# Nanobody swaps against an Hsp20/alpha crystallin family protein

The target is an Hsp20/alpha crystallin family protein from *Thermosphaera aggregans*.

Target sequence: MSFHDVFDRIRKRMRDLMEEFEAEIEEELTQTYSGVIQPLYTVTEYPDRYEVVLDLPYGDLNALSVKISDSTLKIECDLVKEIKFEKWSIHRNVSFKRYKVELKIPFDADISGAVITRDPKKHFIKVVFPKKK

Starting nanobody, numbered sequentially along the chain: QVQLVESGGGLVQAGGSLRLSCAASESISSNSVVGWFRQAPGPEREFVATIHWGGGYTYYRNSVKGRFTISRDNAKNTVYLQMNNMKPEDTAVYYCAAGGEIPSNDESLYDYWGQGTQVTVSS

Modelled complex:
């Protein structure tokens, strides 16, 4: 409910990005300066399917874009309001406006059977890919 | 701008069958999803069924699986919902929706909506 709860989710995401800082400096700089942030996601493999769960706090789900192109899952979502991380030294006076992520789809996933589900109370979306037979 | 017109609603006794139609004003892209949502008294629409236009893949709400069948006719730009073994809880205004590229229970991913057709199931 509170702004602090959503802000804490953004802080967790920034820590994840910083753990990869040295290896992906170019990506972080581009995301930081363009106002784009990579959402937290989890991919889980089951015997018959893959599940991709994305956490989009502050995401405007009415502006959610989910597309599949060239065996790549492409997800973009504007934030309902601009978020600033003024307390983080590496990103001082930087604001974020949009989530964006591109994920390679496993070769044995049946893209044509993909389904998206949403839990509006938790700002999570799930993309399910059945496995090819 | 795509317009969607629902038809086939009405009154049916429990256990009966009804077929809804949704005609689109323009050709539907092979990448598009078309489906049905419904709204009983209350604030929220609930997902019923969707079909991927090009691939023909379907996705159903669990409570209607096995009773309802969604299909399409490319030549008529029309989507159908065959509703069998109807129950009083199926009573609602049924809306046709189109847009997006992946079947979803999330109404926000659909760009175009019809005006709805009332379905009433008497006990």
């Amino acid at each position: 409910m509170s702004f602090h709860d959503v802000f804490d989710r953004i802080r967790k995401r920034m820590r994840d990005l910083m753990e990869e800082f040295e290896a992906e400096i170019e990506e972080e700089l581009t995301q930081t300066y363009s106002g784009v942030i990579q959402p937290l996601y989890t991919v889980t493999e089951y015997p018959d399917r893959y599940e991709v769960v994305l956490d989009l706090p502050y995401g405007d789900l009415n502006a959610l874009s989910v597309k599949i192109s060239d065996s790549t899952l492409k997800i973009e979502c504007d934030l309902v309001k601009e978020i600033k991380f003024e307390k983080w030294s590496i990103h001082r006076n930087v604001s974020f406006k949009r989530y964006k992520v591109e994920l390679k789809i496993p070769f044995d996933a049946d893209i044509s059977g993909a389904v998206i589900t949403r839990d509006p109370k938790k700002h999570f979306i799930k993309v399910v890919f059945p496995k090819k037979k | 701008q795509v317009q969607l017109v629902e038809s086939g609603g009405g009154l049916v006794q429990a256990g009966g069958s009804l077929r809804l139609s949704c005609a689109a004003s323009e050709s539907i892209s092979s990448n598009s999803v078309v489906g049905w949502f419904r709204q009983a008294p209350g604030p929220e629409r609930e997902f019923v069924a969707t079909i991927h236009w090009g691939g023909g893949y379907t996705y159903y709400r669990n409570s209607v699986k096995g009773r309802f069948t969604i299909s399409r006719d490319n030549a008529k730009n029309t989507v159908y919902l065959q509703m069998n073994n109807m129950k009083p809880e199926d009573t609602a205004v049924y809306y046709c929706a189109a847009g997006g590229e992946i079947p979803s229970n999330d109404e926000s991913l659909y760009d175009y909506w019809g005006q709805g057709t009332q379905v009433t199931v008497s006990s």

Every structure and outcome here comes from computed predictions of the interface, not from measurement.

## Serine in place of Gly55

Gly55, in the nanobody's CDR2, has no lasting contact with the target. With serine there, predicted affinity rises sharply, and this mutant becomes the parent sequence. Ser55 only grazes target Ser112. Binder Tyr57 leaves Ser112 and gains target Val115, while binder Ile102 picks up target Val66, so the benefit may be an indirect resettling of the loops.

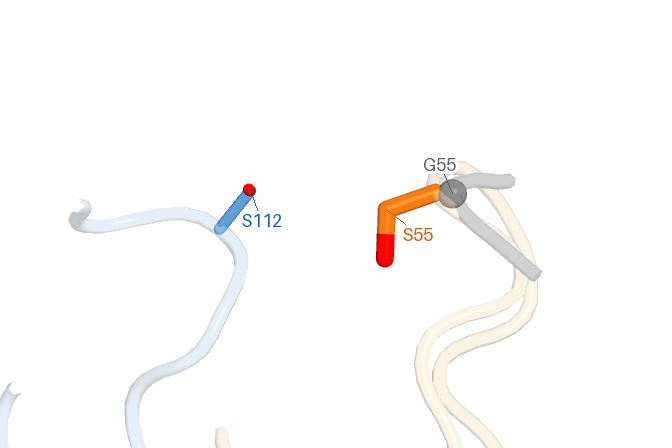
Serine in place of Gly55 beside target Ser112, with the old residue gray, the new one orange and the target blue. In every panel, a dashed line is a polar contact in that particular model; the discussion ignores those that don't recur across predictions.

## Alanine in place of Asn105

In CDR3, Asn105 pairs its backbone with target Ile116, rests on Thr117 and hydrogen-bonds to the Arg118 backbone. The alanine mutant ranks far lower. No reliable binding geometry emerges, perhaps because a methyl group cannot supply the polar contact that locates the loop.

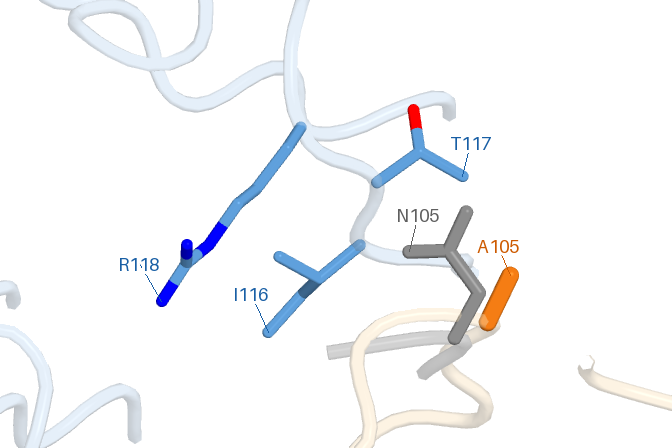
Alanine in place of Asn105, with target Ile116, Thr117 and Arg118.

## Threonine, aspartate and isoleucine in place of Asp106, Ser108 and Leu109

Further along CDR3, Asp106 forms a salt bridge with target Arg118, Ser108 hydrogen-bonds to the target Leu61 backbone, and Leu109 lies against target Leu64 and Ile116. The calculation strongly disfavors the triple swap. The nanobody's placement becomes uncertain, and the loss cannot be assigned to any one residue.

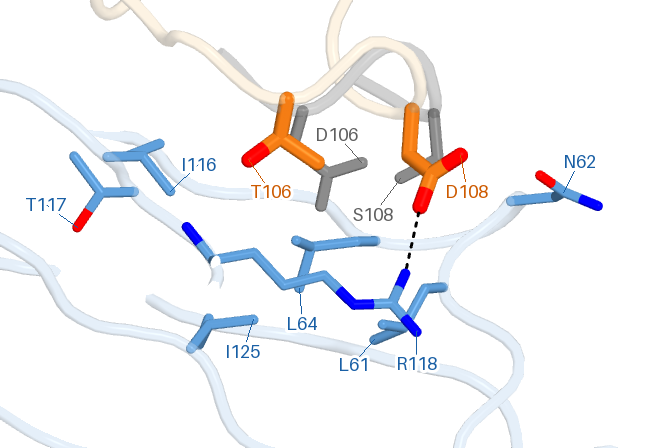
Aspartate at 108 and threonine at 106, near target Leu61, Leu64 and Arg118.

## Phenylalanine in place of Ser55

Ser55 sits just within reach of target Ser112. The predicted effect of phenylalanine is negative. The ring does settle against Ser112, but a small polar residue probably offers little reward for so much hydrophobic surface.

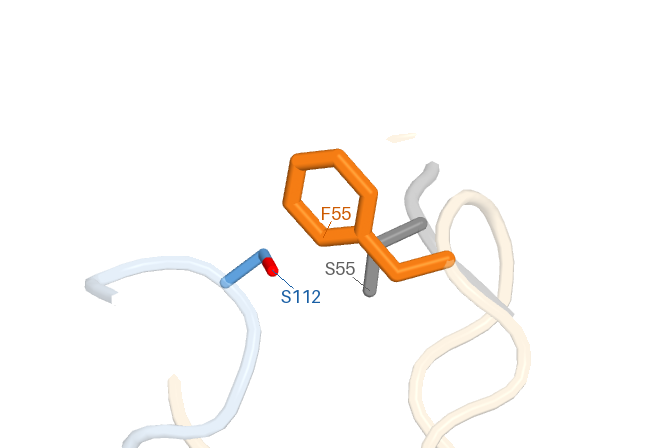
Phenylalanine in place of Ser55, beside target Ser112.

## Isoleucine in place of Tyr57

Tyr57 of CDR2 lies over target Gly113 and Val115. The isoleucine mutant is expected to be a much weaker binder. It merely brushes target Ser112 and Gly113, suggesting that a branched aliphatic chain fits poorly here and has no polar group with which to compensate.

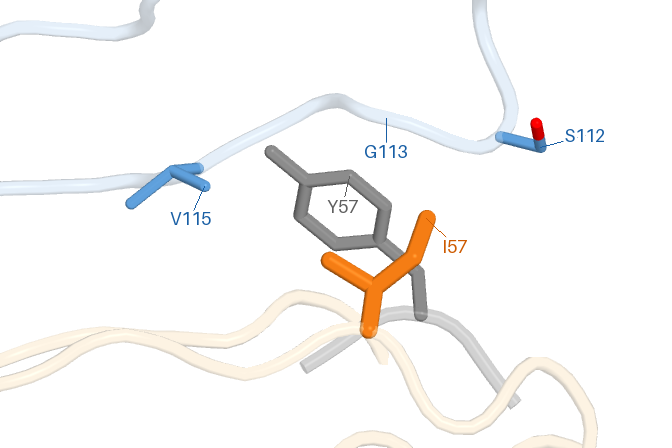
Isoleucine in place of Tyr57, with target Ser112, Gly113 and Val115.

## Tyrosine in place of Asn105

This swap puts a ring where Asn105 holds the target strand from Ile116 to Arg118. Predicted affinity falls steeply. There is no dependable complex to inspect, though tyrosine may be too large to reproduce the fit of the short amide.

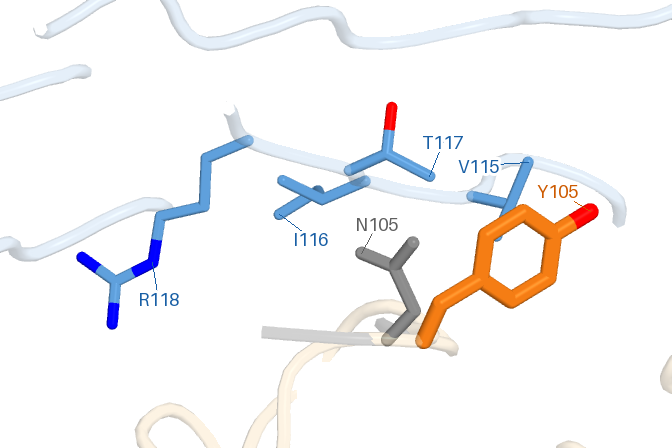
Tyrosine in place of Asn105, along target Val115 to Arg118.

## Histidine in place of Tyr59

Tyr59, in CDR2, covers target Val115 and Thr117. Histidine ranks far lower. It keeps Val115 but not Thr117, and binder Tyr57 also slips off Val115. The larger ring seems to span this face of the strand and support its neighbor.

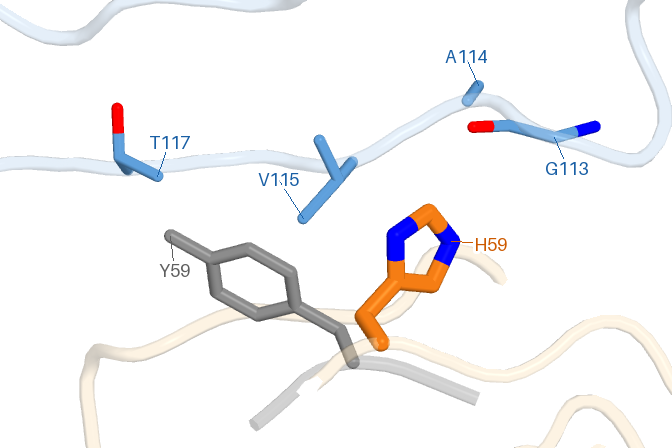
Histidine in place of Tyr59, with target Val115 and Thr117.

## Methionine, glycine and aspartate in place of Pro103, Ser104 and Asn105

All three CDR3 residues hydrogen-bond to the target Ile116 backbone, and Asn105 also meets Thr117 and Arg118. The predicted effect is positive, and all three swaps enter the parent sequence.

Met103 lies on target Gly113 and Val115 and pairs its backbone with Ala114 as well as Ile116. Gly104 hardly reaches Ile116, while Asp105 keeps the asparagine's contacts. In CDR2, His52 gains target Ser112, and Tyr57 trades target Val115 for packing and a hydrogen bond with Asp110. Proline lacks a backbone NH, so replacing it plausibly extends the strand pairing, although this mutant cannot apportion the credit.

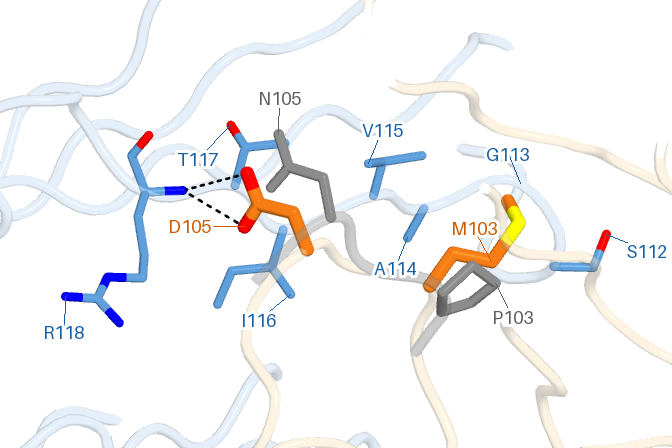
Methionine at 103 and aspartate at 105, along target Ser112 to Arg118.

## Tyrosine in place of Asp105

Asp105 rests on target Thr117 and bonds to the Ile116 and Arg118 backbones. The calculation disfavors tyrosine. The ring lies against Thr117 and Arg118 and the bond to Arg118 survives, but the Ile116 pairing disappears. Bulk here apparently pulls the two backbones apart.

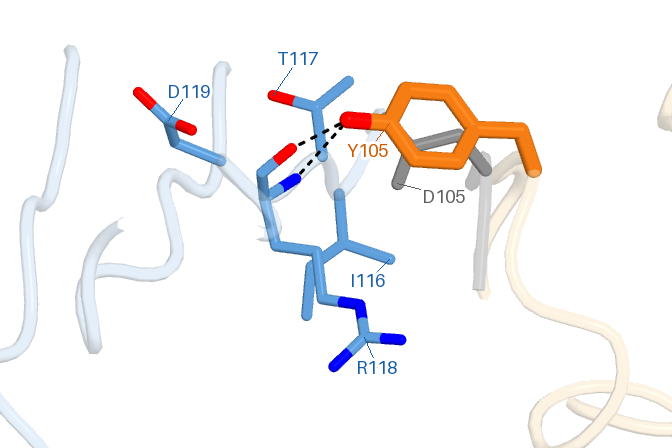
Tyrosine in place of Asp105, along target Ile116 to Asp119.

## Asparagine, phenylalanine and arginine in place of His52, Glu101 and Met103

His52 contacts target Ser112, Glu101 of CDR3 skims target Ile68, and Met103 runs along target Gly113 to Ile116. Together the swaps have a large negative predicted effect. The model cannot place this nanobody with confidence, so no contacts explain the loss.

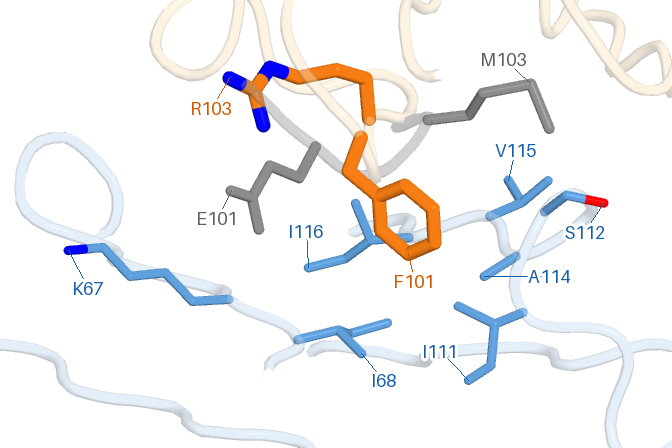
Arginine at 103 and phenylalanine at 101, with target Lys67, Ile68 and Val115.

## Alanine in place of Met103

Met103 covers target Gly113 and Val115 while its backbone pairs with Ala114 and Ile116. Trimmed to alanine, the mutant ranks far lower. Only the Ile116 pairing remains, and binder Ser55 loses a hydrogen bond that it now makes in the parent sequence to the target Ser112 backbone. Alanine has a backbone NH too, so the long side chain probably helps seat the loop.

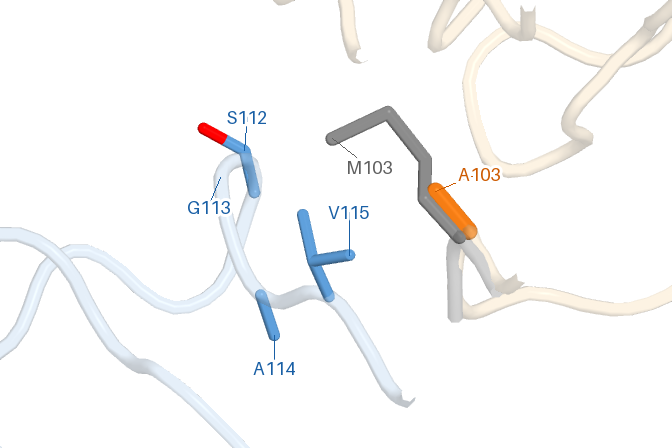
Alanine in place of Met103, along target Ser112 to Val115.

## Tyrosine, isoleucine and tyrosine in place of Ser55, Glu101 and Asp106

Ser55 bonds to the target Ser112 backbone, Glu101 lightly meets target Ile68, and Asp106 pairs its charge with target Arg118. This mutant is expected to be a weaker binder. Yet each new side chain finds target surface: Tyr55 on Ser112, Ile101 on Lys67 and Ile68, and Tyr106 among Leu61, Leu64, Thr117, Arg118 and Ile125. That packing may not repay the lost hydrogen bond and salt bridge, or binder Tyr57's departure from target Pro130.

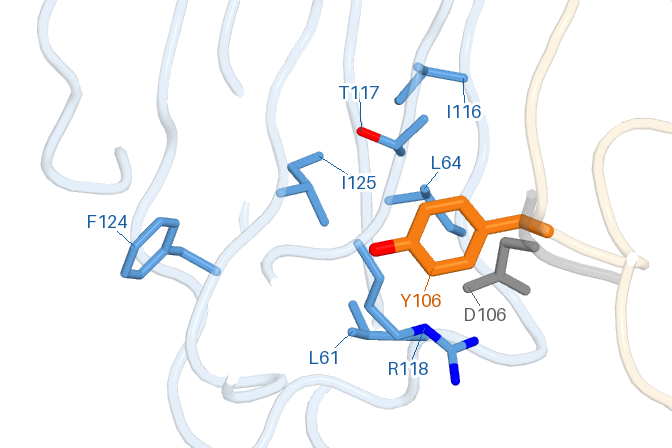
Tyrosine in place of Asp106, with target Leu61, Leu64, Arg118 and Ile125.

## Serine in place of Asp106

Asp106 both leans on target Arg118 and forms a salt bridge with it. Serine is favored by the calculation and joins the parent sequence. Ser106 still touches Arg118, while binder Asp105 takes over the salt bridge and adds a hydrogen bond from its own backbone. Binder Glu101 also gains target Lys67. One carboxylate may serve this arginine better than two adjacent ones that repel each other.

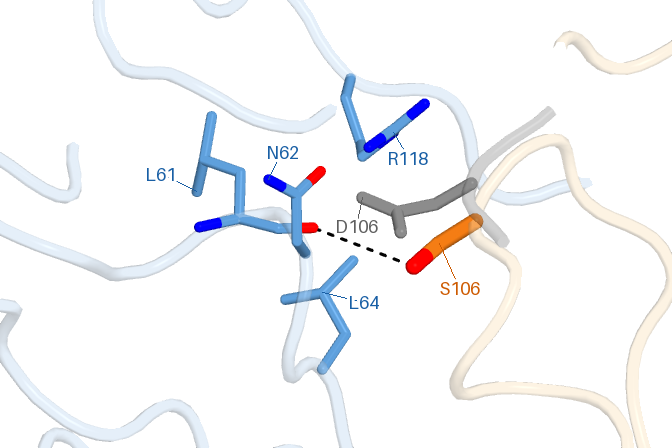
Serine in place of Asp106, with target Leu61, Asn62, Leu64 and Arg118.

## Asparagine, glutamate and arginine in place of Tyr57, Asp105 and Ser108

Tyr57 bonds to target Asp110 and contacts Ser112, Gly113 and Pro130. Asp105 grips target Ile116 to Arg118, and Ser108 meets target Ala63 and the Leu64 backbone. With all three replaced, predicted affinity falls a long way.

Asn57 hydrogen-bonds to target Ser112 and Arg108 lies on target Asn62 and Ala63, but Glu105 only skims the strand. Binder Ser106 loses Arg118, and Ser55 loses its bond to Ser112. The loosened grip at 105 is a plausible cause, though it is not isolated here.

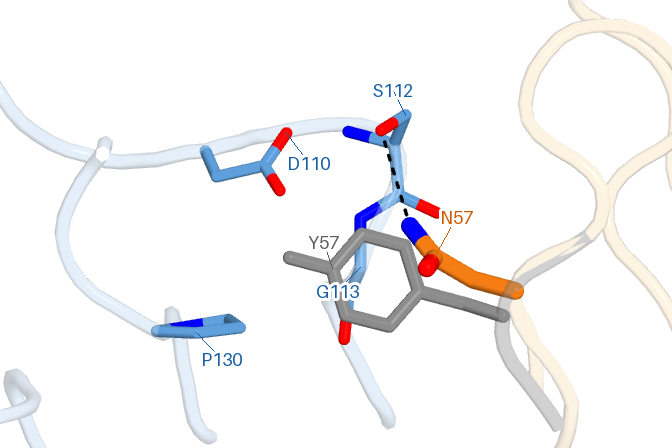
Asparagine in place of Tyr57, with target Asp110, Ser112, Gly113 and Pro130.

## Aspartate in place of Glu101

Glu101 lies against target Lys67 and hydrogen-bonds to the Ile68 backbone. Predicted affinity is essentially unchanged, and the parent sequence keeps glutamate. Asp101 preserves both contacts, and it and binder Ile102 now pack against Ile68. Either acid seems adequate.

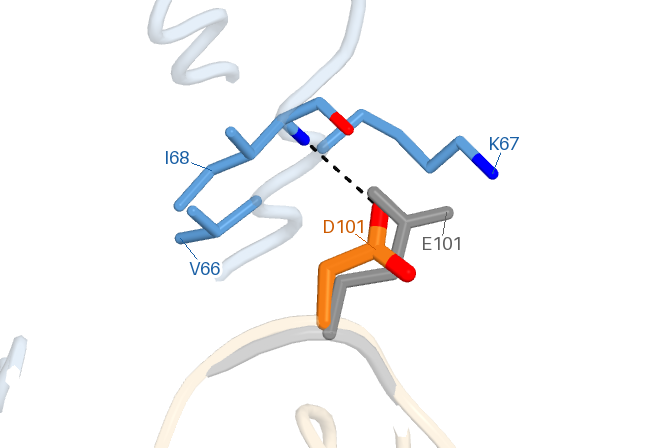
Aspartate in place of Glu101, with target Val66, Lys67 and Ile68.

## Glutamine in place of Met103

Glutamine brings similar length but a polar tip to the spot where Met103 covers target Gly113 and Val115. The mutant ranks lower. Backbone pairing and the Val115 contact persist, but Gly113 is lost, as is binder Ser55's bond to target Ser112. Taken with alanine, this suggests that both reach and nonpolar character matter.

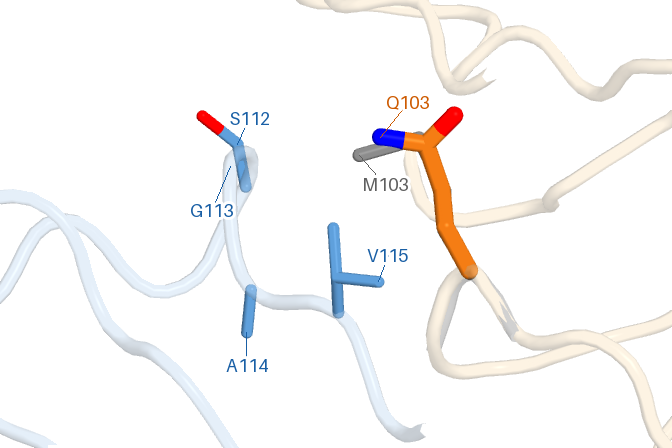
Glutamine in place of Met103, along target Ser112 to Val115.

## Asparagine in place of Tyr57

Here the only residue swapped is Tyr57, which spans target Asp110, Ser112, Gly113 and Pro130. The mutant ranks about level with the parent sequence, which retains tyrosine. Asn57 keeps Gly113 and bonds to the side chain and backbone of Ser112, while binder Ser55 loses its bond there. These polar contacts appear to compensate for the ring, which points to Glu105, Arg108 or the combination as the trouble in the earlier triple mutant.

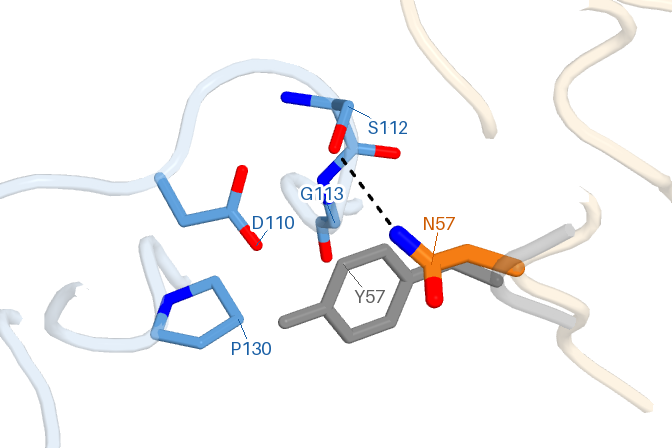
Asparagine in place of Tyr57, near target Asp110, Ser112, Gly113 and Pro130.

## Methionine, proline and lysine in place of His52, Glu101 and Asp105

His52 touches target Ser112, Glu101 meets target Lys67 and Ile68, and Asp105 holds the target strand and the charge of Arg118. The combination is heavily disfavored by the calculation. It yields no trustworthy complex. Lysine may repel Arg118 and proline may distort CDR3, but neither is tested alone.

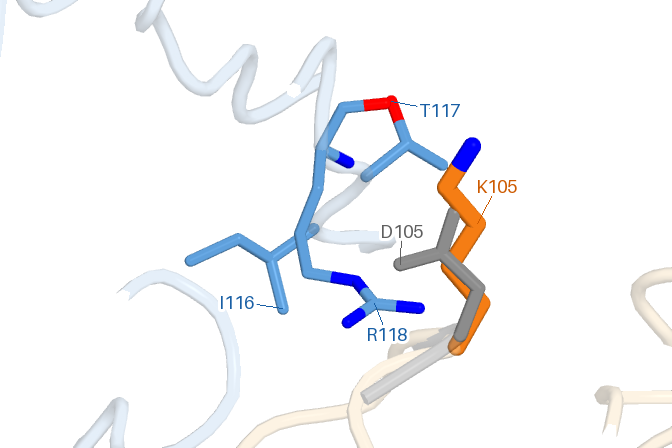
Lysine in place of Asp105, overlaid on the parent sequence's pose, with target Ile116, Thr117 and Arg118.

## What the target wants from a binder

The best design carries Ser55, Met103, Gly104, Asp105 and Ser106. It ranks far higher than the start, and its interface is predicted with confidence.

Final sequence: QVQLVESGGGLVQAGGSLRLSCAASESISSNSVVGWFRQAPGPEREFVATIHWGSGYTYYRNSVKGRFTISRDNAKNTVYLQMNNMKPEDTAVYYCAAGGEIMGDSESLYDYWGQGTQVTVSS

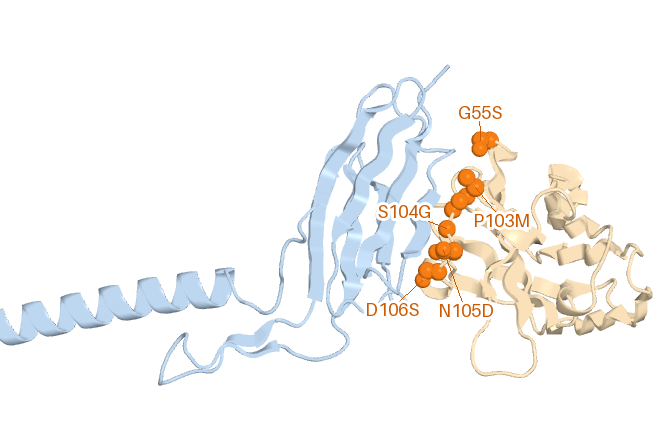
The final complex, with the target pale blue, the nanobody pale orange and side chains that differ from the start as orange spheres.

The predictions favor a CDR3 that pairs its backbone with target Ala114 and Ile116. Binder position 103 does best with a long, nonpolar side chain over target Gly113 and Val115. Position 105 prefers a short polar one, with aspartate engaging target Arg118 when serine sits at 106. Binder Ile102 and Leu109 supply hydrophobic contact with target Val66 and Ile116, though neither is varied alone, and either acid serves at 101.

In CDR2, the calculation favors a small serine at 55 and tyrosine at 59, across target Val115 and Thr117. Position 57 accepts tyrosine or asparagine, both able to hydrogen-bond.

The predictions argue against rings at 55 or 105, alanine at 103 or 105, glutamine at 103, isoleucine at 57 and histidine at 59. Extra packing is not expected to help when it costs hydrogen bonds to the target's backbone.